The target is the helicase C-terminal domain of the DEAD-box ATP-dependent RNA helicase CshA from Bacillus subtilis.

Target sequence: NIQQFYLEVQERKKFDTLTRLLDIQSPELAIVFGRTKRRVDELAEALNLRGYAAEGIHGDLTQAKRMVALRKFKEGAIEVLVATDVAARGLDISGVTHVYNFDVPQDPESYVHRIGRTGRAGKTGMAMTFITPREKSMLRAIEQTTKRKMDRMKEPTLDEA

Starting minibinder sequence: MSEREEERKEERAARRYERFRVLGLEIFREGERKGAEAGLRQILIYASGMNPEDRRIFLEALVQAAKEYLEELRRR

The two are predicted to dock like this:
Amino acid sequence: NIQQFYLEVQERKKFDTLTRLLDIQSPELAIVFGRTKRRVDELAEALNLRGYAAEGIHGDLTQAKRMVALRKFKEGAIEVLVATDVAARGLDISGVTHVYNFDVPQDPESYVHRIGRTGRAGKTGMAMTFITPREKSMLRAIEQTTKRKMDRMKEPTLDEA
Amino acid sequence: MSEREEERKEERAARRYERFRVLGLEIFREGERKGAEAGLRQILIYASGMNPEDRRIFLEALVQAAKEYLEELRRR
């Protein structure tokens, strides 16, 4: 069972929004998806500077290195994995509590593969997707493919009352 | 095994407290530049989104951060 949310966010605000969500939600095991290898490396570095145990995984890593990172993640040495779609396809991940689509997936099939990392074995998972104003058509395409509507994220703000 | 899980849970809670303490210091320093209302708004944004246990930890960390911030001011 997977709770699926989206948040409309400007590109330049994505990182601040991610860290606020991580601080508030305190995920036990989180995966953050970025579009490119460079994006993944930058996110992982920035998260570590903010005090999160994060590692980037992408196509330039060997399978052995990816398995080491996965082991560290499952053991709790890494709180946040940051990955590209390609790198994640080689991962056998269960028990992930939160999936953050920092960059919207390029197609609905990729979305399904991403969120399938959580909500397993009778546990409820959460998937949060960042959508820029120009990306609303992908949101609709994802909903058509999954046959499920995504709830807009309730951000904790003073305007929430 | 359950003892190991309990230790890991305690370690993560401690890390969360420390991150919140550092965040609190950032909020107080930002409030110095942008005003006390801006700092309070940030605290409310975080606290309103947290479950009760995390909110308690967050607020406790904020009290500690405030003490440390006041010491920082006294040294200037």
């Amino acid at each position: 069972n997977i709770q699926q949310f989206y948040l409309e966010v400007q590109e330049r605000k994505k990182f601040d929004t991610l860290t606020r969500l991580l601080d508030i939600q305190s995920p036990e095991l989180a995966i953050v998806f970025g579009r490119t290898k460079r994006r993944v490396d930058e996110l992982a570095e920035a998260l570590n500077l903010r005090g999160y145990a994060a590692e980037g995984i992408h196509g330039d890593l060997t399978q052995a290195k990816r398995m080491v990172a996965l082991r560290k993640f499952k053991e709790g040495a890494i709180e946040v994995l940051v990955a590209t779609d390609v790198a994640a396809r080689g991962l056998d991940i269960s028990g992930v509590t939160h999936v953050y689509n920092f960059d919207v997936p390029q197609d609905p099939e990729s979305y399904v593969h991403r969120i399938g990392r959580t909500g397993r074995a009778g546990k409820t998972g959460m998937a949060m997707t960042f959508i820029t104003p120009r990306e609303k058509s992908m949101l609709r395409a994802i909903e058509q493919t999954t046959k499920r509507k995504m709830d807009r994220m309730k951000e904790p703000t003073l305007d929430e009352a | 095994m359950s003892e190991r899980e309990e230790e890991r849970k305690e370690e993560r809670a401690a890390r969360r407290y420390e991150r919140f303490r550092v965040l609190g210091l950032e909020i107080f320093r930002e409030g110095e530049r942008k005003g006390a209302e801006a700092g309070l708004r940030q605290i409310l944004i975080y606290a309103s989104g947290m479950n009760p246990e995390d909110r308690r930890i967050f607020l406790e960390a904020l009290v500690q951060a405030a003490k440390e911030y006041l010491e920082e001011l006294r040294r200037r």

All structures and effects described here are computed predictions, not measurements.

The first trial makes the edit Arg8Asn in the binder's first helix. Its predicted effect is a large improvement in target engagement over the starting design. Arg8 only grazes target Glu75, whereas Asn8 hydrogen bonds to that residue's backbone and packs against target Gly76 and Ala77. Binder Arg4 also gains a salt bridge to Glu75. A short amide probably fits this stretch of backbone better than a long, charged side chain. The variant becomes the reference, the best design so far, on which new edits are made and judged.

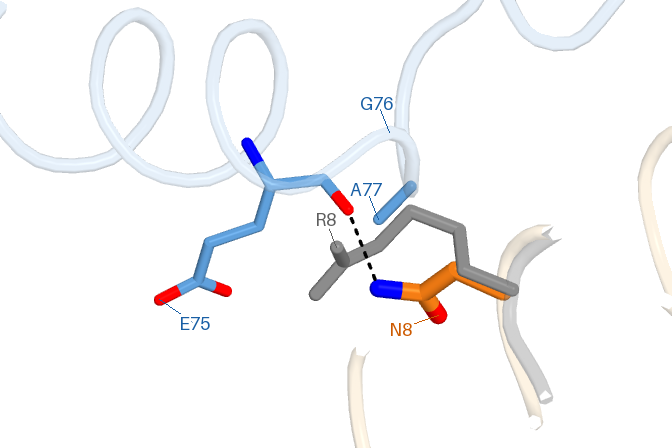
Arg8Asn beside target Glu75, Gly76 and Ala77, with the old binder laid onto the new pose, the old side chain gray, the new one orange and target residues blue. Only one of the repeated predictions is pictured each time, with dashes for its possible hydrogen bonds; the text counts only contacts that most of the models share.

Trial 2 combines Glu5Gln with Gly49Asn. These substitutions are predicted to be about neutral for affinity. Binder position 5 stays at the fringe of target Glu75 with either side chain. In a binder loop, Gly49 only brushes target Ile24, while Asn49 rests against target Pro156. The added contact brings no evident benefit, and neither edit is kept.

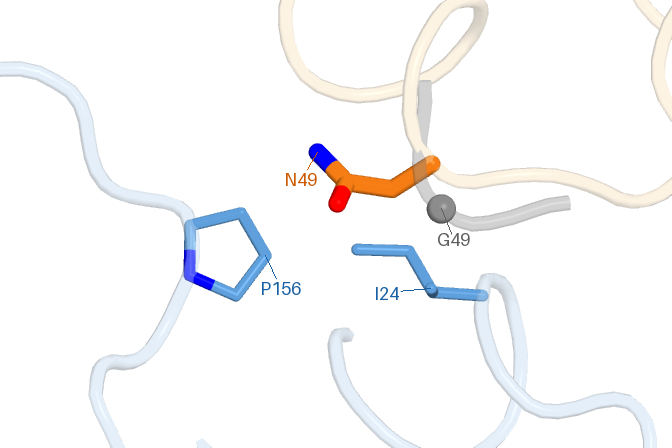
Gly49Asn with target Ile24 and Pro156.

Trial 3 introduces Glu30Tyr in the first helix. This binder is expected to bind about as avidly as the reference. Glu30 has no persistent partner on the target, but the tyrosine packs against target Leu158, as binder Gln42 now does too. Meanwhile, binder Ile45 loses its contact with target Thr157, so gains and losses may cancel. Glu30 stays.

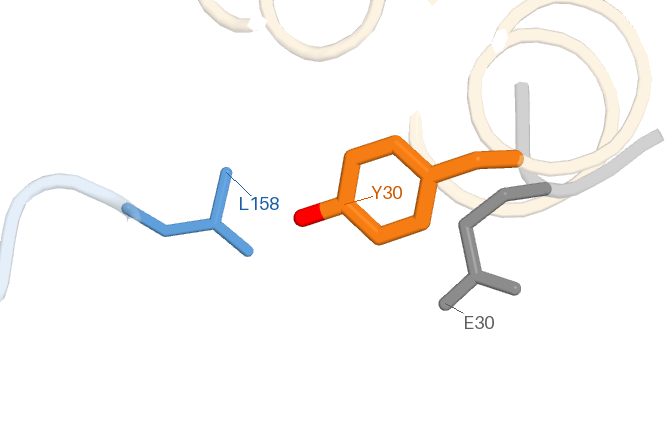
Glu30Tyr with target Leu158.

Trial 4 tests Arg12Leu, also in the first helix. Modelled engagement is comparable to that of the reference. Arg12 hydrogen bonds to the backbone of target Glu28 and lies against target Glu79, and leucine keeps only the latter contact. The pose shifts, with binder Arg15 trading its salt bridge to Glu79 for a hydrogen bond to the backbone of target Tyr52. The charge at position 12 appears dispensable, but the edit is not retained.

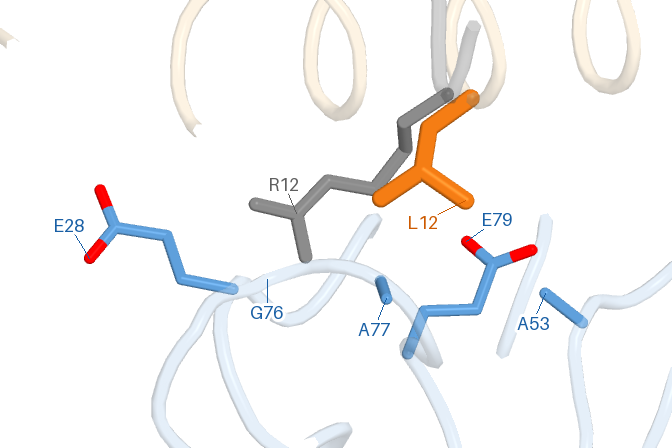
Arg12Leu with target Glu28, Ala53, Gly76, Ala77 and Glu79.

Trial 5 pairs Tyr46Ile in the second helix with Asp54His in the third. Together they leave predicted affinity about unchanged. Tyr46 covers target Arg20, Asp23 and Ile24, while the smaller isoleucine reaches only Arg20 and Ile24. Asp54 hydrogen bonds to target Ser26, which His54 simply leans against. Binder Arg4 and Ile45 also lose their respective contacts with target Glu75 and Thr157. The edits could each be harmless or could offset one another, and neither is carried forward.

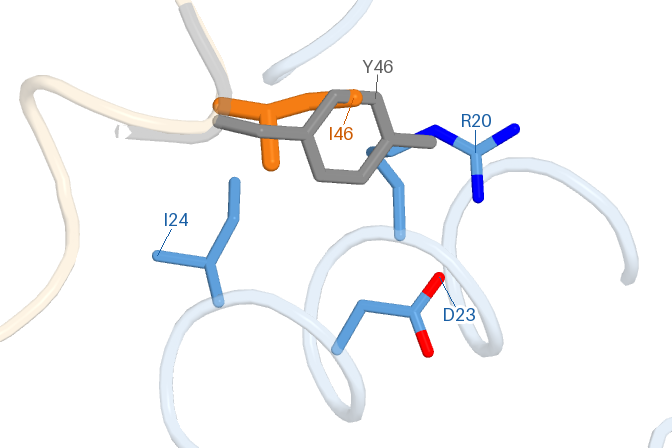
Tyr46Ile with target Arg20, Asp23 and Ile24.

Trial 6 places Met50Gln in the loop between the second and third helices. The variant is expected to bind less avidly than the reference. Like methionine, glutamine packs against target Ile24, and it adds a hydrogen bond to the backbone of target Asp23. Binder Gln42 also gains contact with target Leu158. These contacts do not explain the decline, although stripping water from an amide beside Ile24 may carry a cost. Met50 stays.

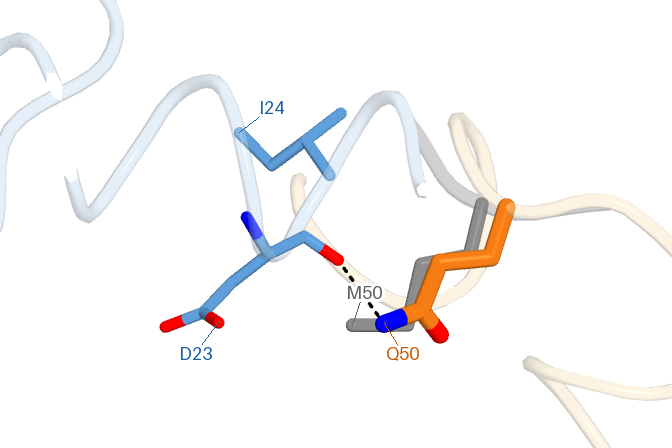
Met50Gln with target Asp23 and Ile24.

Trial 7 makes the edit Arg12Asn. Its computed effect on engagement is negligible. Asparagine remains against target Glu79 and hydrogen bonds to the backbone of target Gly76 in place of Glu28. Binder Glu5 gains contact with target Glu75, while binder Arg15 loses its salt bridge to Glu79. Position 12 again tolerates a shorter, uncharged residue, and the reference is unchanged.

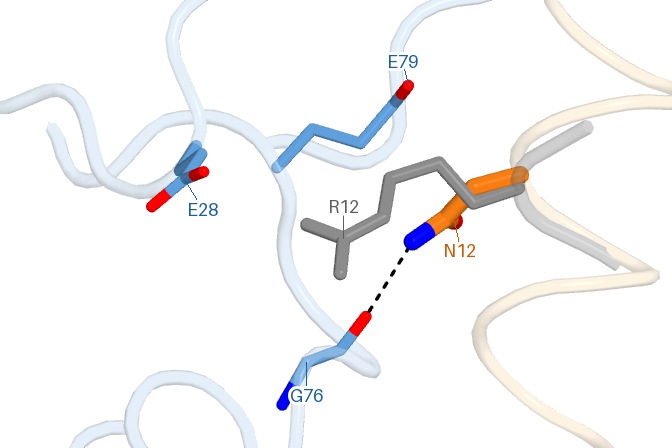
Arg12Asn with target Glu28, Gly76 and Glu79.

Trial 8 combines Asn8His and Met50Pro. The pair reduces predicted affinity. His8 sits against target Glu75, Gly76 and Ala77 but lacks asparagine's backbone hydrogen bond, and Pro50 scarcely reaches target Ile24, where methionine packs. Binder Ile45 picks up contact with Ile24, while binder Tyr46 loses target Arg20. The cost cannot be assigned to either edit alone, and the pair is set aside.

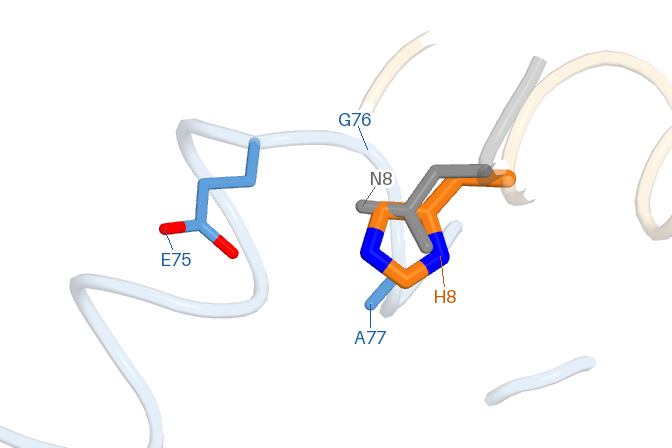
Asn8His with target Glu75, Gly76 and Ala77.

Trial 9 introduces Arg4Val near the start of the first helix. This binder is predicted to hold the target about as tightly as the reference. Arg4 forms a salt bridge with target Glu75, which valine hardly reaches, and binder Arg12 gains contact with target Gly76. The bridge seems to contribute little, as is common for ion pairs exposed to water. Arg4 stays.

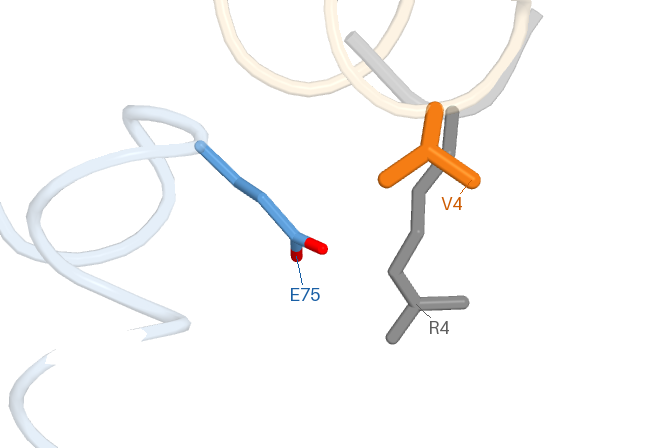
Arg4Val with target Glu75.

Trial 10 pairs Asn8Leu with Glu18Lys, both in the first helix. Modelled engagement is reduced relative to the reference. Leucine touches target Glu75 and Ala77 but gives up the hydrogen bond and the contact with target Gly76. The pose shifts, separating binder Arg12 from target Glu28 and Glu79, and binder Ile45 from target Thr157. Position 18 makes no lasting contact in either form, so Asn8Leu is the likelier cause, though it is not isolated here. Neither edit is kept.

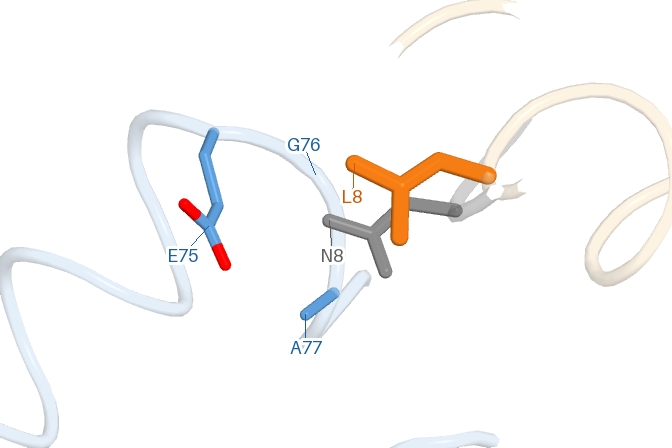
Asn8Leu with target Glu75, Gly76 and Ala77.

Trial 11 tests Arg15Asn in the first helix. The substitution greatly reduces predicted affinity. Arg15 lies against target Ala53 and forms a salt bridge with target Glu79, but the variant cannot be placed reliably on the target, so its contacts are unknown. Since trials 4 and 7 lose that bridge without penalty, arginine's reach and packing may matter more than this particular ion pair. Arg15 stays.

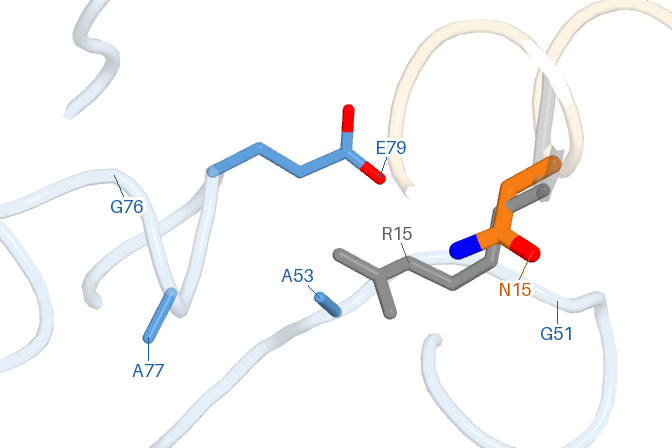
Arg15Asn with target Gly51, Ala53, Gly76, Ala77 and Glu79.

Trial 12 makes the edit Asn8Thr. This binder is expected to bind far less avidly than the reference. Asn8 fits against target Glu75, Gly76 and Ala77, whereas the threonine variant's pose is too uncertain to interpret. Threonine is shorter and branches next to the backbone, which may spoil both the fit and the helix. Polarity alone seems insufficient here, and Asn8 is retained.

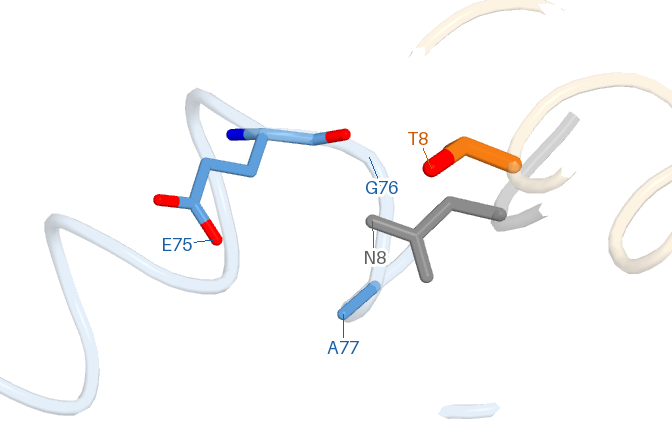
Asn8Thr with target Glu75, Gly76 and Ala77, the variant laid onto the earlier design's pose.

Trial 13 introduces Tyr46His. The predicted effect is weaker engagement than in the reference. Where tyrosine spans target Arg20, Asp23 and Ile24, histidine only skims Arg20 and Ile24, and binder Ile45 loses target Thr157. Read alongside the isoleucine of trial 5, this suggests that the site prefers nonpolar bulk to a small, polar ring. Tyr46 stays.

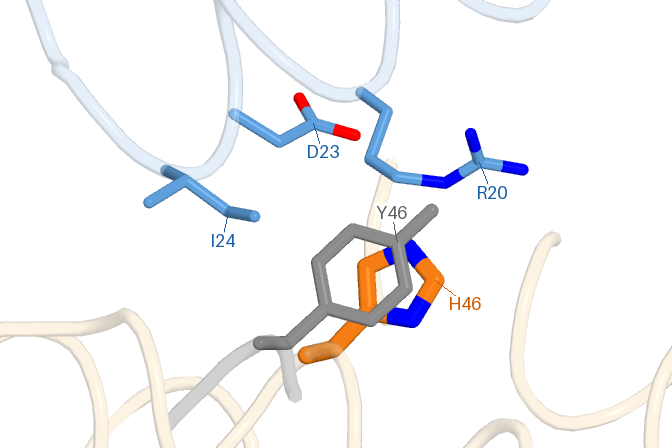
Tyr46His with target Arg20, Asp23 and Ile24.

Trial 14 tests Asp54Gly. The substitution enhances predicted affinity. Aspartate's hydrogen bond to target Ser26 disappears and glycine makes no stable contact in its place, so the contacts do not account for the gain. One possibility is that removing a negative charge helps near a target segment bearing Asp23 and Glu28. If so, Tyr46Ile may mask a similar benefit from Asp54His in trial 5. The design with Asn8 and Gly54 becomes the reference.

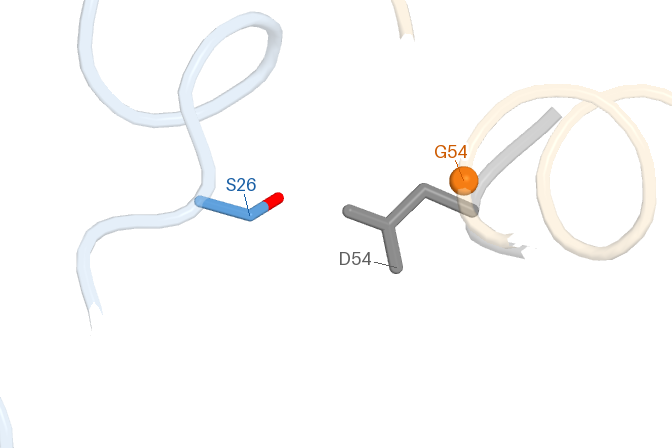
Asp54Gly with target Ser26.

Trial 15 combines Arg12Ile and Met50Pro. The variant is expected to bind more avidly than the reference. Ile12 stays against target Glu79 but gives up arginine's hydrogen bonds to the backbone of target Pro27 and Glu28. Pro50 rests on target Gln25, whereas methionine rests on Ile24. Binder Arg16 leaves its hydrogen bond with target Ser26 and takes over the Glu79 salt bridge from binder Arg15, which now bonds to the backbone of target Gly51 and packs against target Ala53. Binder Tyr46 loses its packing against target Arg20.

Proline may stiffen the loop, and isoleucine may leave room for the arginines to rearrange, but neither edit can be credited alone. The contrast with trial 8 shows the risk of judging an edit from one pairing. Both edits enter the reference.

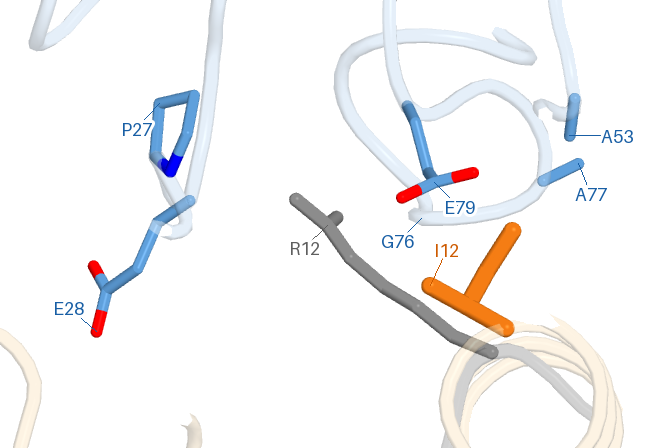
Arg12Ile with target Pro27, Glu28, Ala53, Gly76, Ala77 and Glu79.

Trial 16 tests Glu5Gln by itself. Computed engagement is comparable to that of the reference. Both side chains make only glancing contact with target Glu75, so the charge at binder position 5 appears unimportant, in agreement with trial 2. The edit is not kept.

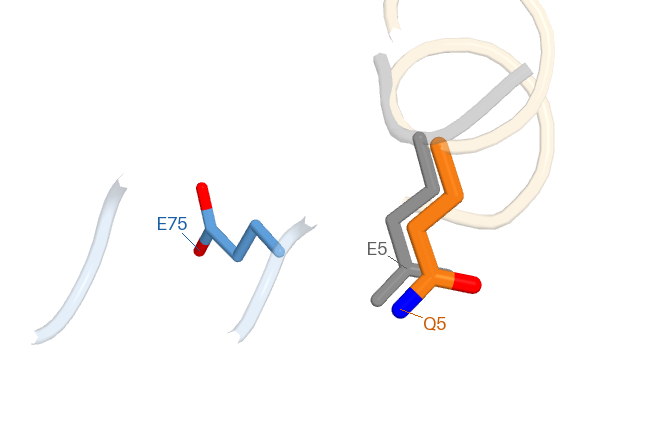
Glu5Gln with target Glu75.

Trial 17 places Phe20Asn in the first helix. The substitution lowers predicted affinity. The phenylalanine ring lies against target Asp23, which asparagine scarcely reaches. Binder Tyr46 regains its packing against target Arg20, apparently without making up the loss. A broad ring probably fills this space better than a small amide, even beside a charged residue. Phe20 stays.

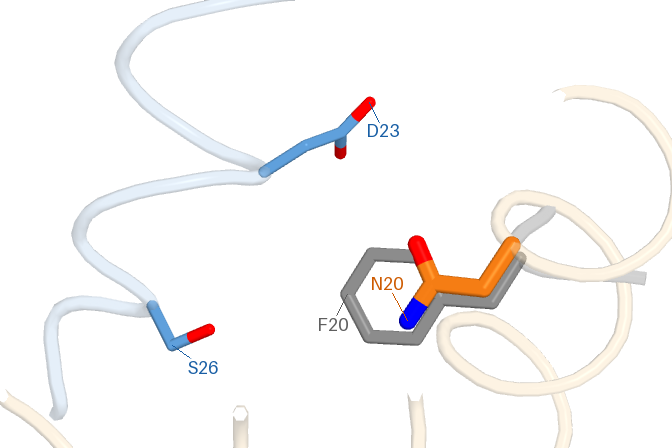
Phe20Asn with target Asp23 and Ser26.

Trial 18 pairs Glu30Trp with Gln42Lys. This binder is expected to bind about as avidly as the reference. Glu30 brushes target Leu158, and tryptophan makes similarly faint contact with target Glu160 and Ala161. Gln42 hydrogen bonds to target Arg20 and the backbone of target Thr157 and packs against Leu158, while lysine merely grazes Ala161. The contacts do not explain why these losses cost so little. Neither edit is kept.

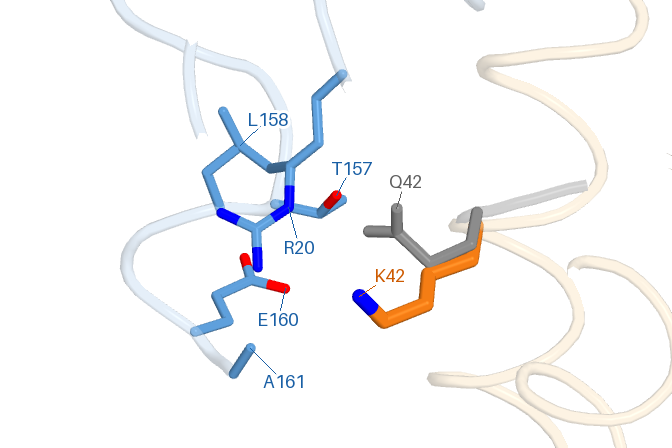
Gln42Lys with target Arg20, Thr157, Leu158, Glu160 and Ala161.

The best design overall carries Arg8Asn, Arg12Ile, Met50Pro and Asp54Gly. It is predicted to bind far better than the starting design, and its interface is modelled with confidence.

Final sequence: MSEREEENKEEIAARRYERFRVLGLEIFREGERKGAEAGLRQILIYASGPNPEGRRIFLEALVQAAKEYLEELRRR

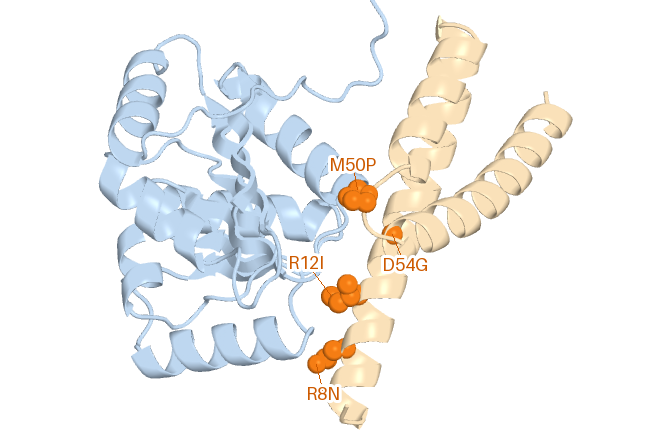
The final complex, with the target pale blue, the binder pale orange and side chains that differ from the start as orange spheres.

The predictions favor a binder whose first helix places asparagine at position 8, against target Gly76 and Ala77. Its hydrogen bond to target Glu75 is absent from the final model, so shape may matter as much as bonding. They also favor a long arginine at position 15, reaching target Gly51 and Ala53. Nearby, binder Arg16 and Arg19 pair with target Glu79, and Arg19 also with target Asp23, although neither arginine is varied. Around target Arg20, Asp23 and Ile24, the preference is for bulky, largely nonpolar side chains, supplied by binder Phe20 and Tyr46. Glycine is favored over aspartate at binder position 54, and Ile12 and Pro50 are favored as a pair.

The predictions argue against arginine or threonine at binder position 8, and less certainly against histidine or leucine there. They also disfavor asparagine at 15 or 20, histidine at 46 and glutamine at 50. Binder positions 4, 5, 30, 42 and 49 tolerate the edits tried, and an extra contact or hydrogen bond does not by itself raise predicted affinity.